Q: The target is a bacterial nucleotide modification associated domain-containing protein, with this sequence: MSKALLLRVGIDSGCGGTLGPIFPDSTFEYVPIPESPKYVGPRSVFYRDLPARHYGTLAQYVPARYRMAAAHYDPEFETFTYGDPTRNKRAQLLRLIDGDLLIFYAGLCPVGYRAASRLYIIGYFTVASVESMTATDSWPPTNYPHMLGNAHLRRNRPDDGLVVVCGQTRASRLLDRAIAISDEAQRATPETEKRMGIRGSLMRAIGRWVPQECIDDVLHMIIQR

The starting design is an 88-residue minibinder: MKLLFVQKEFKSGKRRTYELEVEKEKVENLDDVILEFEKEHNIKVPEDADLDVKTKEGFFFDDEDSLAVLEYLDDEKGATIEFIIKPA

Predicted structure:
Amino acid sequence: MSKALLLRVGIDSGCGGTLGPIFPDSTFEYVPIPESPKYVGPRSVFYRDLPARHYGTLAQYVPARYRMAAAHYDPEFETFTYGDPTRNKRAQLLRLIDGDLLIFYAGLCPVGYRAASRLYIIGYFTVASVESMTATDSWPPTNYPHMLGNAHLRRNRPDDGLVVVCGQTRASRLLDRAIAISDEAQRATPETEKRMGIRGSLMRAIGRWVPQECIDDVLHMIIQR
Amino acid sequence: MKLLFVQKEFKSGKRRTYELEVEKEKVENLDDVILEFEKEHNIKVPEDADLDVKTKEGFFFDDEDSLAVLEYLDDEKGATIEFIIKPA
């Protein structure tokens, strides 16, 4: 039976000082958190270099202080990688195998209409592989060329521990239209509880397993967006 | 349920301990428990803090979801939540 893990990602008030935009037709921009200045180096990707899906670059969606900043583009949706050095999340990610789901949600702020900010599913990977990395003699490692676009491998030095999830190219996607999962207080809605089996606060980026009985319904929901 | 929150500073190893008693009927997951802690003690747990949940015997819940952790915490009657503040 497949497993599904739900993770919060993207810029927010606690990291980056804003939320990414959602528009009246439910299209949105995925705006990553800013990279920590101590990790910035020659391989860094900057907000001004990340194209927006609507027009321009993602720099237009960050506060002025970050317009020249590097982005921590993770998850990234070009080669479909997600990296995490956090002990608890590494443990959860290591349980994922080929065919499992990694589902991403983010806070988004309405633009062009009046509504409260909420939390939305923005994308997912169908997992292809999961790699646990240890310190190597060289950085970035040369034996993972398909992961070099991940923000953690773009850092000028390795993390103390790192797990990277690779998504299946043909079964992983940044959604066209976001799917609301919370109320304005960042709590799972009754509809989310019914469809996804997820309850309570969604504010903190703690990994949340989707109950087995809900996975097929969740999959059908997210692949149609 | 009775919980201890232990704040650890990464470099110094300095520890501060707080007590929290929360009614299990008022929380749905681990995030709710942390929100009650923040409210009760007027402390912000950083979003990027490492969280360790353990019993008095030192067991960790690295691979459990927040609902399973909540049920275990209620049964343990005094489990500890450690959070580690990383340097900026």
């Amino acid at each position: 039976m497949s497993k599904a893990l739900l993770l919060r990602v993207g810029i927010d008030s606690g990291c980056g000082g804003t939320l990414g935009p959602i528009f009246p037709d439910s299209t949105f921009e995925y705006v990553p958190i800013p990279e920590s200045p101590k990790y910035v180096g020659p391989r860094s990707v900057f907000y001004r270099d990340l194209p927006a899906r609507h027009y321009g670059t993602l720099a237009q969606y960050v506060p002025a202080r970050y317009r020249m900043a590097a982005a921590h583009y993770d998850p990234e949706f070009e080669t479909f990688t997600y990296g995490d050095p956090t002990r608890n999340k590494r443990a959860q990610l290591l349980r994922l195998i080929d065919g499992d789901l990694l589902i991403f949600y983010a806070g988004l702020c309405p633009v062009g209409y009046r509504a409260a900010s909420r939390l939305y599913i923005i994308g997912y990977f169908t997992v292809a592989s999961v790699e646990s990395m240890t310190a190597t003699d060289s950085w970035p490692p040369t034996n993972y060329p398909h992961m070099l676009g991940n923000a953690h491998l773009r850092r000028n030095r390795p993390d103390d521990g790192l797990v990277v999830v690779c998504g299946q190219t043909r079964a992983s996607r940044l959604l066209d239209r976001a799917i609301a999962i919370s109320d304005e207080a960042q709590r799972a809605t009754p509809e989310t509880e019914k469809r996804m089996g997820i309850r309570g606060s969604l504010m903190r980026a703690i990994g949340r397993w989707v109950p087995q009985e809900c996975i097929d319904d969740v999959l059908h929901m997210i692949i149609q967006r | 349920m009775k919980l201890l929150f232990v704040q650890k500073e990464f470099k110094s190893g300095k520890r501060r301990t707080y007590e929290l008693e929360v009614e299990k009927e008022k929380v749905e997951n681990l995030d709710d428990v942390i929100l009650e802690f923040e409210k009760e003690h007027n402390i912000k747990v950083p979003e990027d803090a490492d969280l360790d949940v353990k019993t008095k015997e030192g067991f960790f819940f690295d691979d459990e979801d927040s609902l399973a952790v909540l049920e275990y915490l209620d049964d343990e009657k005094g489990a500890t939540i450690e959070f580690i503040i990383k340097p900026a």

How does it sit on the target?

A: Every structure and binding effect described here is computed, not measured. The binder's first helix and nearby loops lie against a target loop running from Arg199 to Trp209. Binder residues Glu28, Asp31, Asp32 and Glu38 form salt bridges with target arginines. At a neighbouring helical patch, the binder's Asp52 and Asp63 pair with the target's Arg87 and Arg95, respectively.

Q: What happens if the binder takes Glu28 to Lys, just before the first helix, and Asp32 to Tyr, within it?

A: Computed binding goes down sharply, and the starting design remains the incumbent. No reliable binding position emerges. The edits remove the acids paired with target Arg199 and Arg187, and lysine may add repulsion, but their effects cannot be separated.

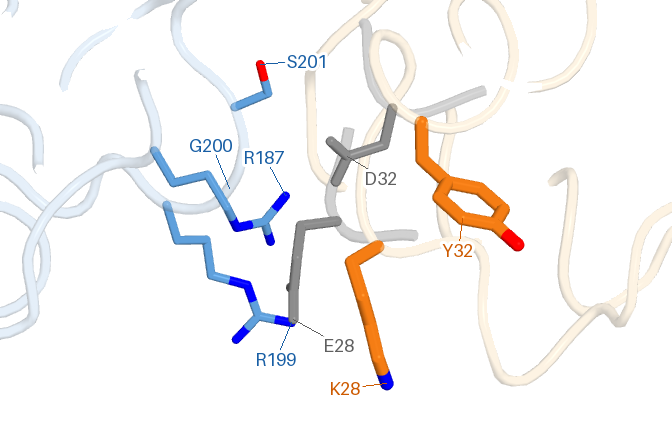
Glu28 to Lys and Asp32 to Tyr, with old side chains gray, new ones orange, and target Arg187, Arg199, Gly200 and Ser201 blue. These views use one predicted model apiece and draw its polar contacts as dashes; a bond that most other predictions lack is treated as absent in the text.

Q: What about Glu28 to Ala with Asp62 to Val, both in loops?

A: The calculation favors this candidate, which becomes the incumbent. Ala28 still rests against target Arg199, so that salt bridge appears dispensable. Val62 makes a backbone hydrogen bond to target Asn88, which the aspartate only grazed, although binder Asp63 loses its salt bridge.

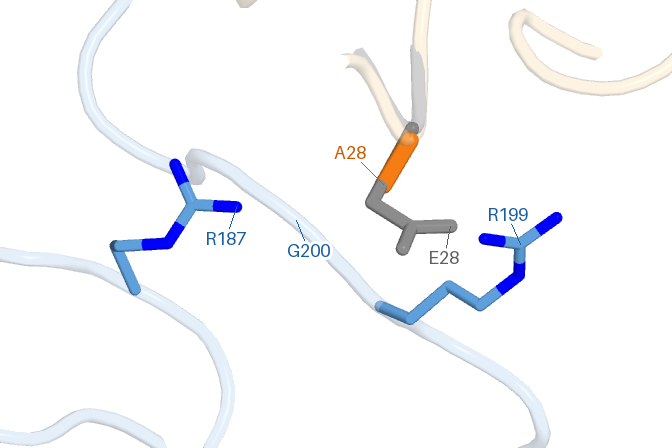
Glu28 to Ala beside target Arg187, Arg199 and Gly200.

Q: And the loop edits Glu47 to Asn, Phe61 to Leu and Glu64 to Met?

A: Computed binding goes up, and all three carry forward. Asn47 holds target Arg204 by a hydrogen bond instead of a salt bridge. Position 61 leaves target Arg87 as binder Phe60 settles against it. Met64 packs against target Asn88, where a flexible, nonpolar chain may fit better than the loosely placed glutamate, though no edit is isolated.

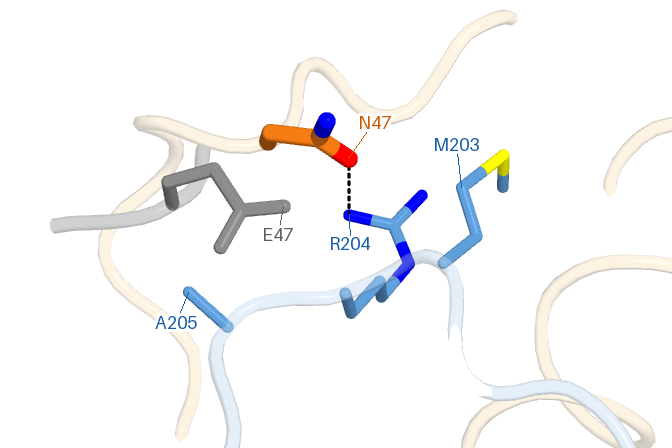
Glu47 to Asn beside target Met203, Arg204 and Ala205.

Q: How does Ile34 to Asp, in the first helix, fare with Met64 to Tyr?

A: It is strongly disfavored by the calculation. Asp34 trades packing against target Arg204 for a salt bridge, and Tyr64 adds backbone hydrogen bonds to target Asn88 and Gln92, while binder Leu51 and Asp63 lose their bonds to those residues. The new polar contacts may not repay the loss of a hydrophobic helix residue.

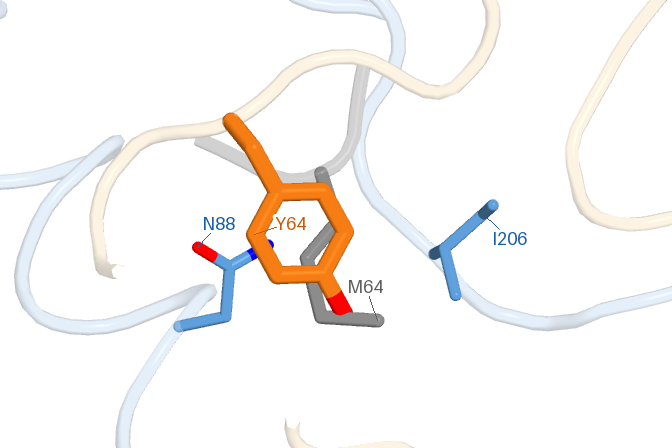
Met64 to Tyr beside target Asn88 and Ile206.

Q: Take Phe10 to Tyr in a loop, Asp52 to Glu in the third strand and Val69 to Ser in the second helix.

A: Computed binding goes down. The longer Glu52 keeps the salt bridge to target Arg87 but drops the hydrogen bond to target Asn88. Binder positions 10 and 69 have no steady contact with the target, so any effect there is probably indirect.

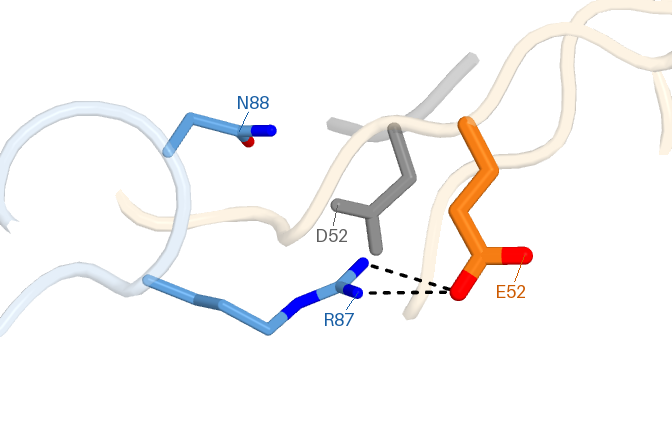
Asp52 to Glu beside target Arg87 and Asn88.

Q: What do Ala28 to Phe and, in the first helix, Asp31 to Ser do?

A: The calculation disfavors them. Phe28 adds contact with target Gly200. However, Asp31 hydrogen-bonds to the backbone of target Met203 and Arg204 and pairs with target Arg208, and serine does neither, which plausibly outweighs the extra packing.

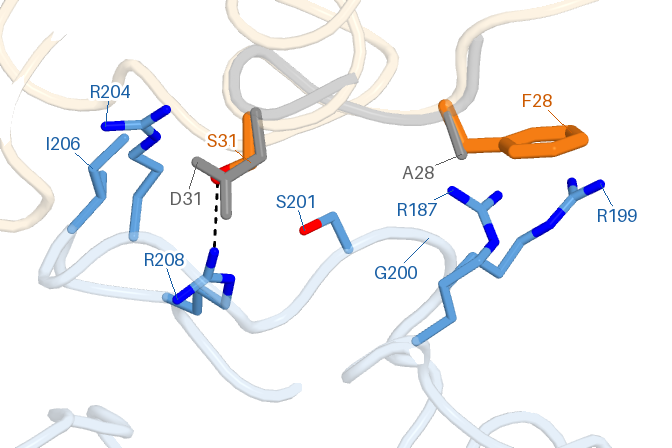
Asp31 to Ser and Ala28 to Phe near target Arg199, Gly200, Ser201, Arg204 and Arg208.

Q: And Asp63 to Met with Asp65 to Glu, in the same loop?

A: Computed binding goes down. Met63 lies against target Ala91 and Arg95, but gives up the aspartate's salt bridge to Arg95 and hydrogen bonds to target Gln92 and Trp209. Position 65 touches Trp209 either way, so the lost polar contacts are the likelier cause.

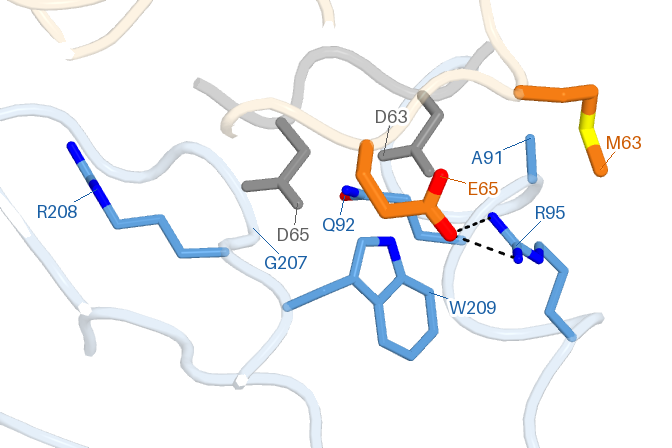
Asp63 to Met and Asp65 to Glu near target Ala91, Gln92, Arg95 and Trp209.

Q: What about Glu38 to His, in the first helix, with Asn47 to Trp?

A: This pair is disfavored by the calculation. Both positions let go of target Arg204: His38 finds no stable partner, and Trp47 reaches target Gly14 and Cys15 instead. Those contacts seem a poor exchange for a salt bridge and a hydrogen bond.

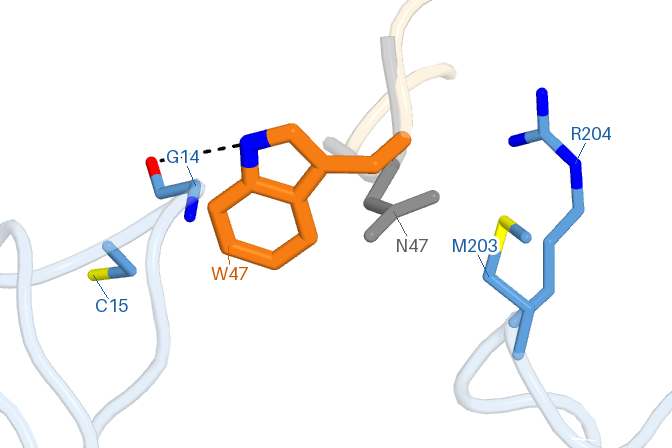
Asn47 to Trp with target Gly14, Cys15, Met203 and Arg204.

Q: How about Lys54 to Tyr in the third strand, Tyr72 to Lys in the second helix and Ile84 to Thr in the fourth strand?

A: Computed binding goes up, making this the incumbent. Tyr54 hydrogen-bonds to target Arg87, which the like-charged lysine did not engage. Binder Phe60 and Met64 gain packing against target Asn88 and Ile206, respectively, while binder Asp52 loses its salt bridge and Leu51 its backbone bond. Positions 72 and 84 stay off the interface, so Tyr54 is a plausible but unproven cause.

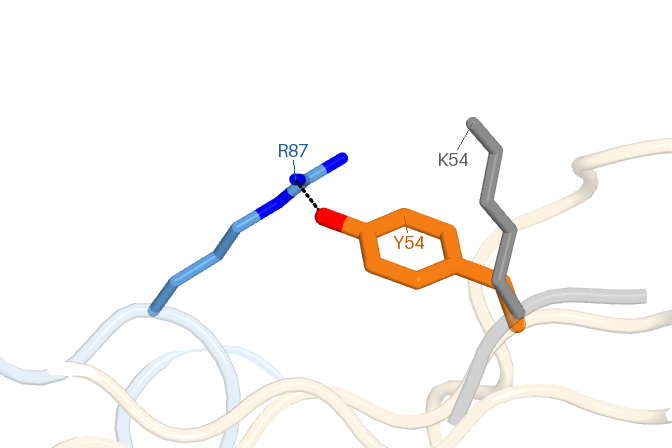
Lys54 to Tyr beside target Arg87.

Q: What if Asn47 to Glu and Met64 to Glu restore those starting residues?

A: The calculation disfavors the reversal. Glu47 regains a salt bridge to target Arg204, which Asn47 only brushes in this incumbent. But Glu64 loses methionine's packing against target Asn88 and Ile206, and binder Tyr54 and Phe60 lose their contacts too, apparently the greater cost.

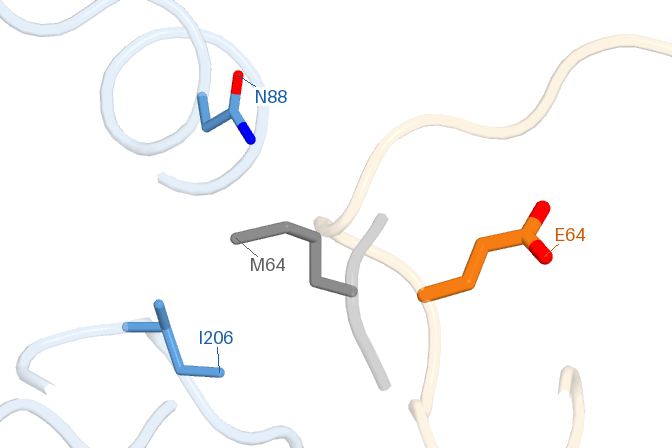
Met64 to Glu beside target Asn88 and Ile206.

Q: And Asp32 to Lys, Asp63 to Asn and, in the second helix, Leu67 to Trp?

A: Computed binding goes down steeply, and the binder cannot be placed with confidence. The acids facing target Arg187 and Arg95 are gone, and a bulky ring replaces a leucine that hardly reached target Arg199. Any of these could contribute.

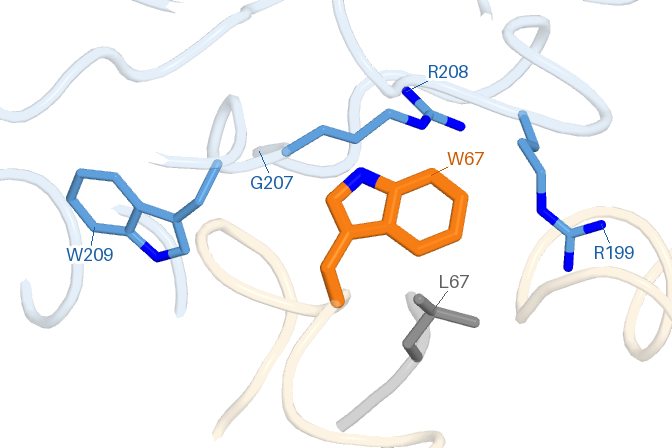
Leu67 to Trp, laid onto the incumbent's pose, near target Arg199, Gly207, Arg208 and Trp209.

Q: What comes of Asp31 to Glu with Met64 to Glu?

A: The calculation strongly disfavors it. Glu31 keeps the salt bridge to target Arg208, but loses the one to Arg204 and the hydrogen bonds to target Ser201 and Met203. Glu64 again sheds its packing. Both may contribute, and charge alone seems insufficient at position 31.

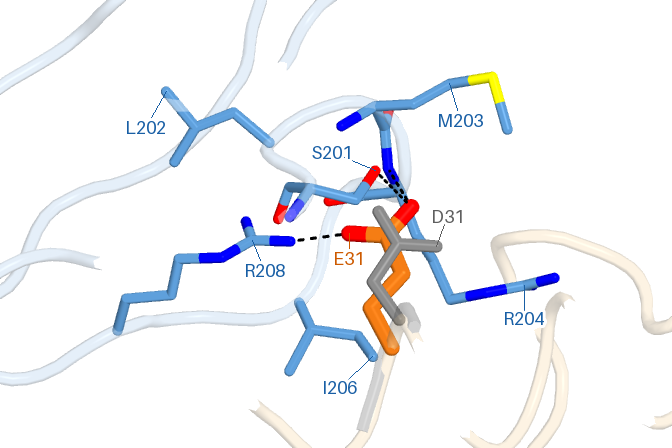
Asp31 to Glu among target Ser201, Met203, Arg204 and Arg208.

Q: And Asp31 to Tyr with the loop edit Phe60 to Tyr?

A: Computed binding goes far down, leaving no trustworthy pose. A large ring probably cannot reproduce aspartate's bonds within the target loop, though this candidate alone cannot exclude harm at position 60, where phenylalanine lay against target Arg87 and Asn88.

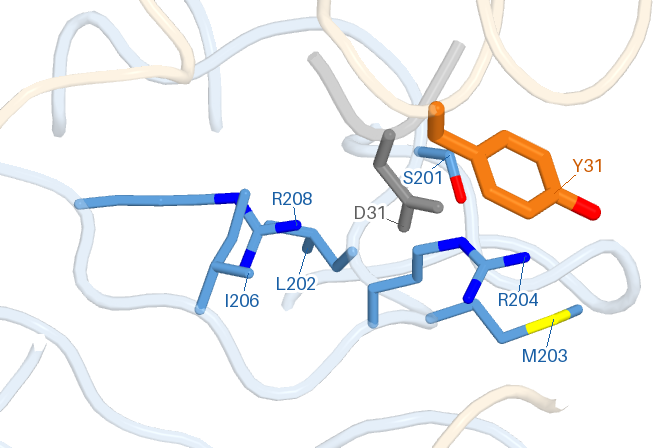
Asp31 to Tyr among target Ser201, Met203, Arg204 and Arg208.

Q: What about Ala28 to Trp with Asp31 to Thr?

A: Computed binding is about unchanged, and the incumbent stays. Thr31 loses aspartate's salt bridges and its bonds to the target backbone, but still fits against target Ser201 and Arg204 and hydrogen-bonds to target Arg208. Trp28 adds contact with target Gly200. Threonine may be tolerated, or tryptophan may offset its cost.

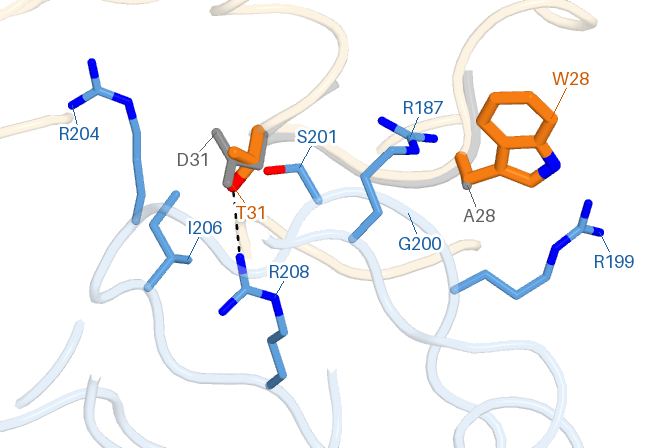
Asp31 to Thr and Ala28 to Trp near target Arg199, Gly200, Ser201, Arg204 and Arg208.

Q: How do Ala28 to Gly, Leu35 to Val in the first helix and Asp65 to Val fare?

A: They are disfavored by the calculation. Gly28 nearly loses touch with target Arg199, and position 35 remains marginal. Val65 gains packing against target Ile206 and Arg208, but glycine's flexibility or valine's weaker fit to a helix may cost more.

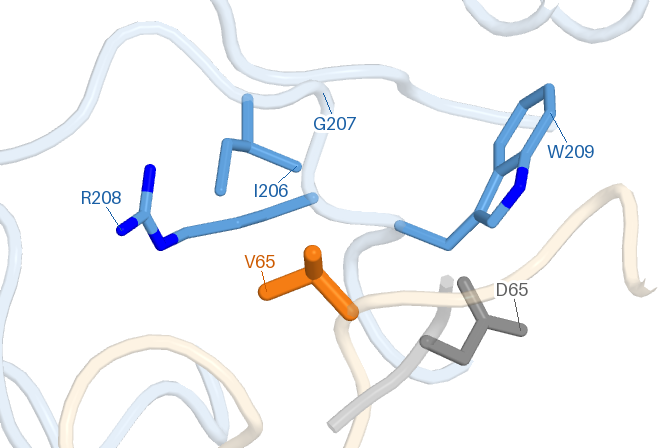
Asp65 to Val beside target Ile206, Gly207, Arg208 and Trp209.

Q: And Asp31 to Gln, Asp50 to Asn in the third strand and Asp63 to Ser?

A: Computed binding goes down sharply, with no dependable arrangement of the complex. Asp50 had no steady partner, so the likelier cause is neutralizing Asp31 and Asp63, which together paired with target Arg204, Arg208 and Arg95.

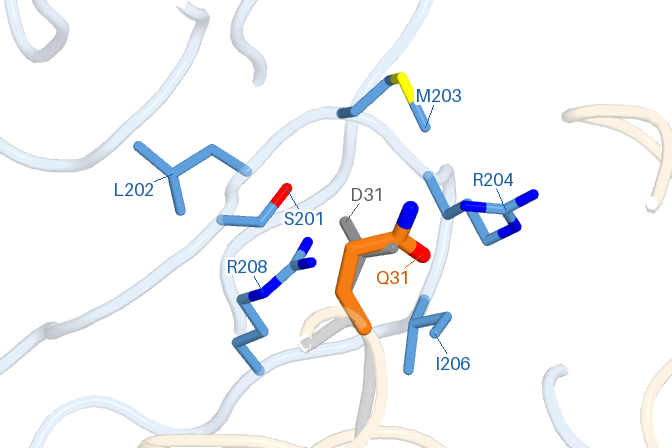
Asp31 to Gln, laid onto the incumbent's pose, among target Ser201, Met203, Arg204 and Arg208.

Q: What about the loop edits Asn29 to Lys, Phe60 to Met and Leu61 to Phe?

A: This candidate is heavily disfavored by the calculation, and its placement is uncertain. In the incumbent, Asn29 bonds to the backbone of target Arg199 and Ser201, where a long, positive lysine may fit badly. The other edits could also disturb contacts with target Arg87 and Asn88.

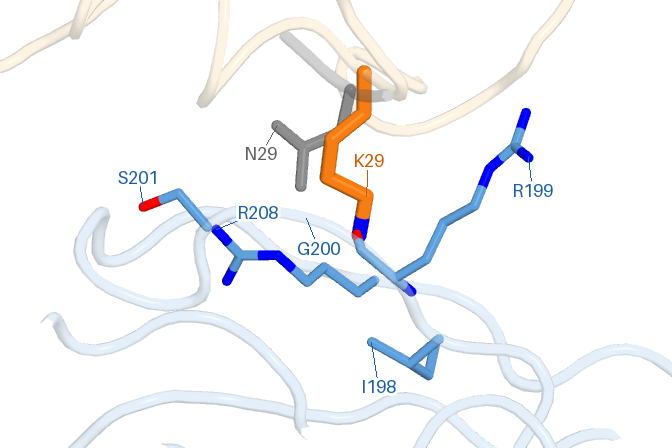
Asn29 to Lys near target Arg199, Gly200, Ser201 and Arg208.

Q: And Phe10 to Tyr with Phe60 to Tyr?

A: Computed binding goes up, and both edits are kept. Tyr60 preserves the ring's packing against target Arg87 and Asn88 and adds hydrogen bonds to the latter's backbone and side chain. Tyr10 stays off the interface, so the new hydroxyl at position 60 is the likelier source. This also points to Tyr31 as the trouble in the earlier pairing with Tyr60.

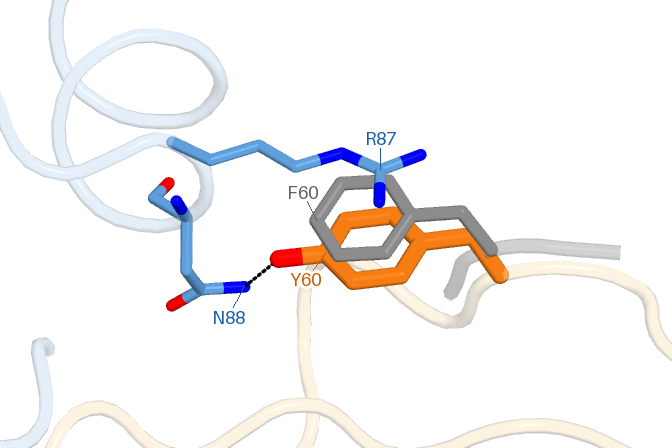
Phe60 to Tyr beside target Arg87 and Asn88.

Q: Which design comes out best overall?

A: This incumbent, which the calculation strongly favors over the start and models with a confident interface. It carries Phe10 to Tyr, Glu28 to Ala, Glu47 to Asn, Lys54 to Tyr, Phe60 to Tyr, Phe61 to Leu, Asp62 to Val, Glu64 to Met, Tyr72 to Lys and Ile84 to Thr.

Its sequence is: MKLLFVQKEYKSGKRRTYELEVEKEKVANLDDVILEFEKEHNIKVPNDADLDVYTKEGFYLVDMDSLAVLEKLDDEKGATIEFTIKPA

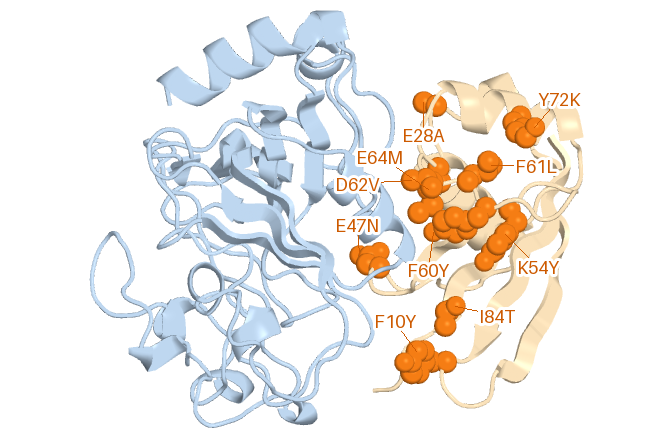
The final complex, with the target pale blue, the binder pale orange and side chains that differ from the start as orange spheres.

Q: What does this target want from a binder?

A: Because the edits come in groups, preferences at single positions are inferences. Facing the target's arginine-rich loops, the predictions favor precisely placed acidic and polar side chains: binder Asn29 and Asp31 against the target backbone, Asp32 at target Arg187, and Glu38 at target Arg204, supported by the binder's nonpolar Ile34. Position 31 seems to need a short side chain that can still bond to target Arg208.

Facing the target's helical patch, they favor packing mixed with hydrogen bonds: binder Tyr54 and Tyr60 around target Arg87 and Asn88, nonpolar Val62 and Met64 in the binder loop, and binder Asp63 linking target Gln92, Arg95 and Trp209.

They disfavor candidates that lengthen binder position 31, put lysine at 28, 29 or 32, remove the acids at 32, 38 or 63, or place an acid at 34 or 64. Even on this positively charged surface, an added salt bridge is not expected to help reliably when packing is lost along with it.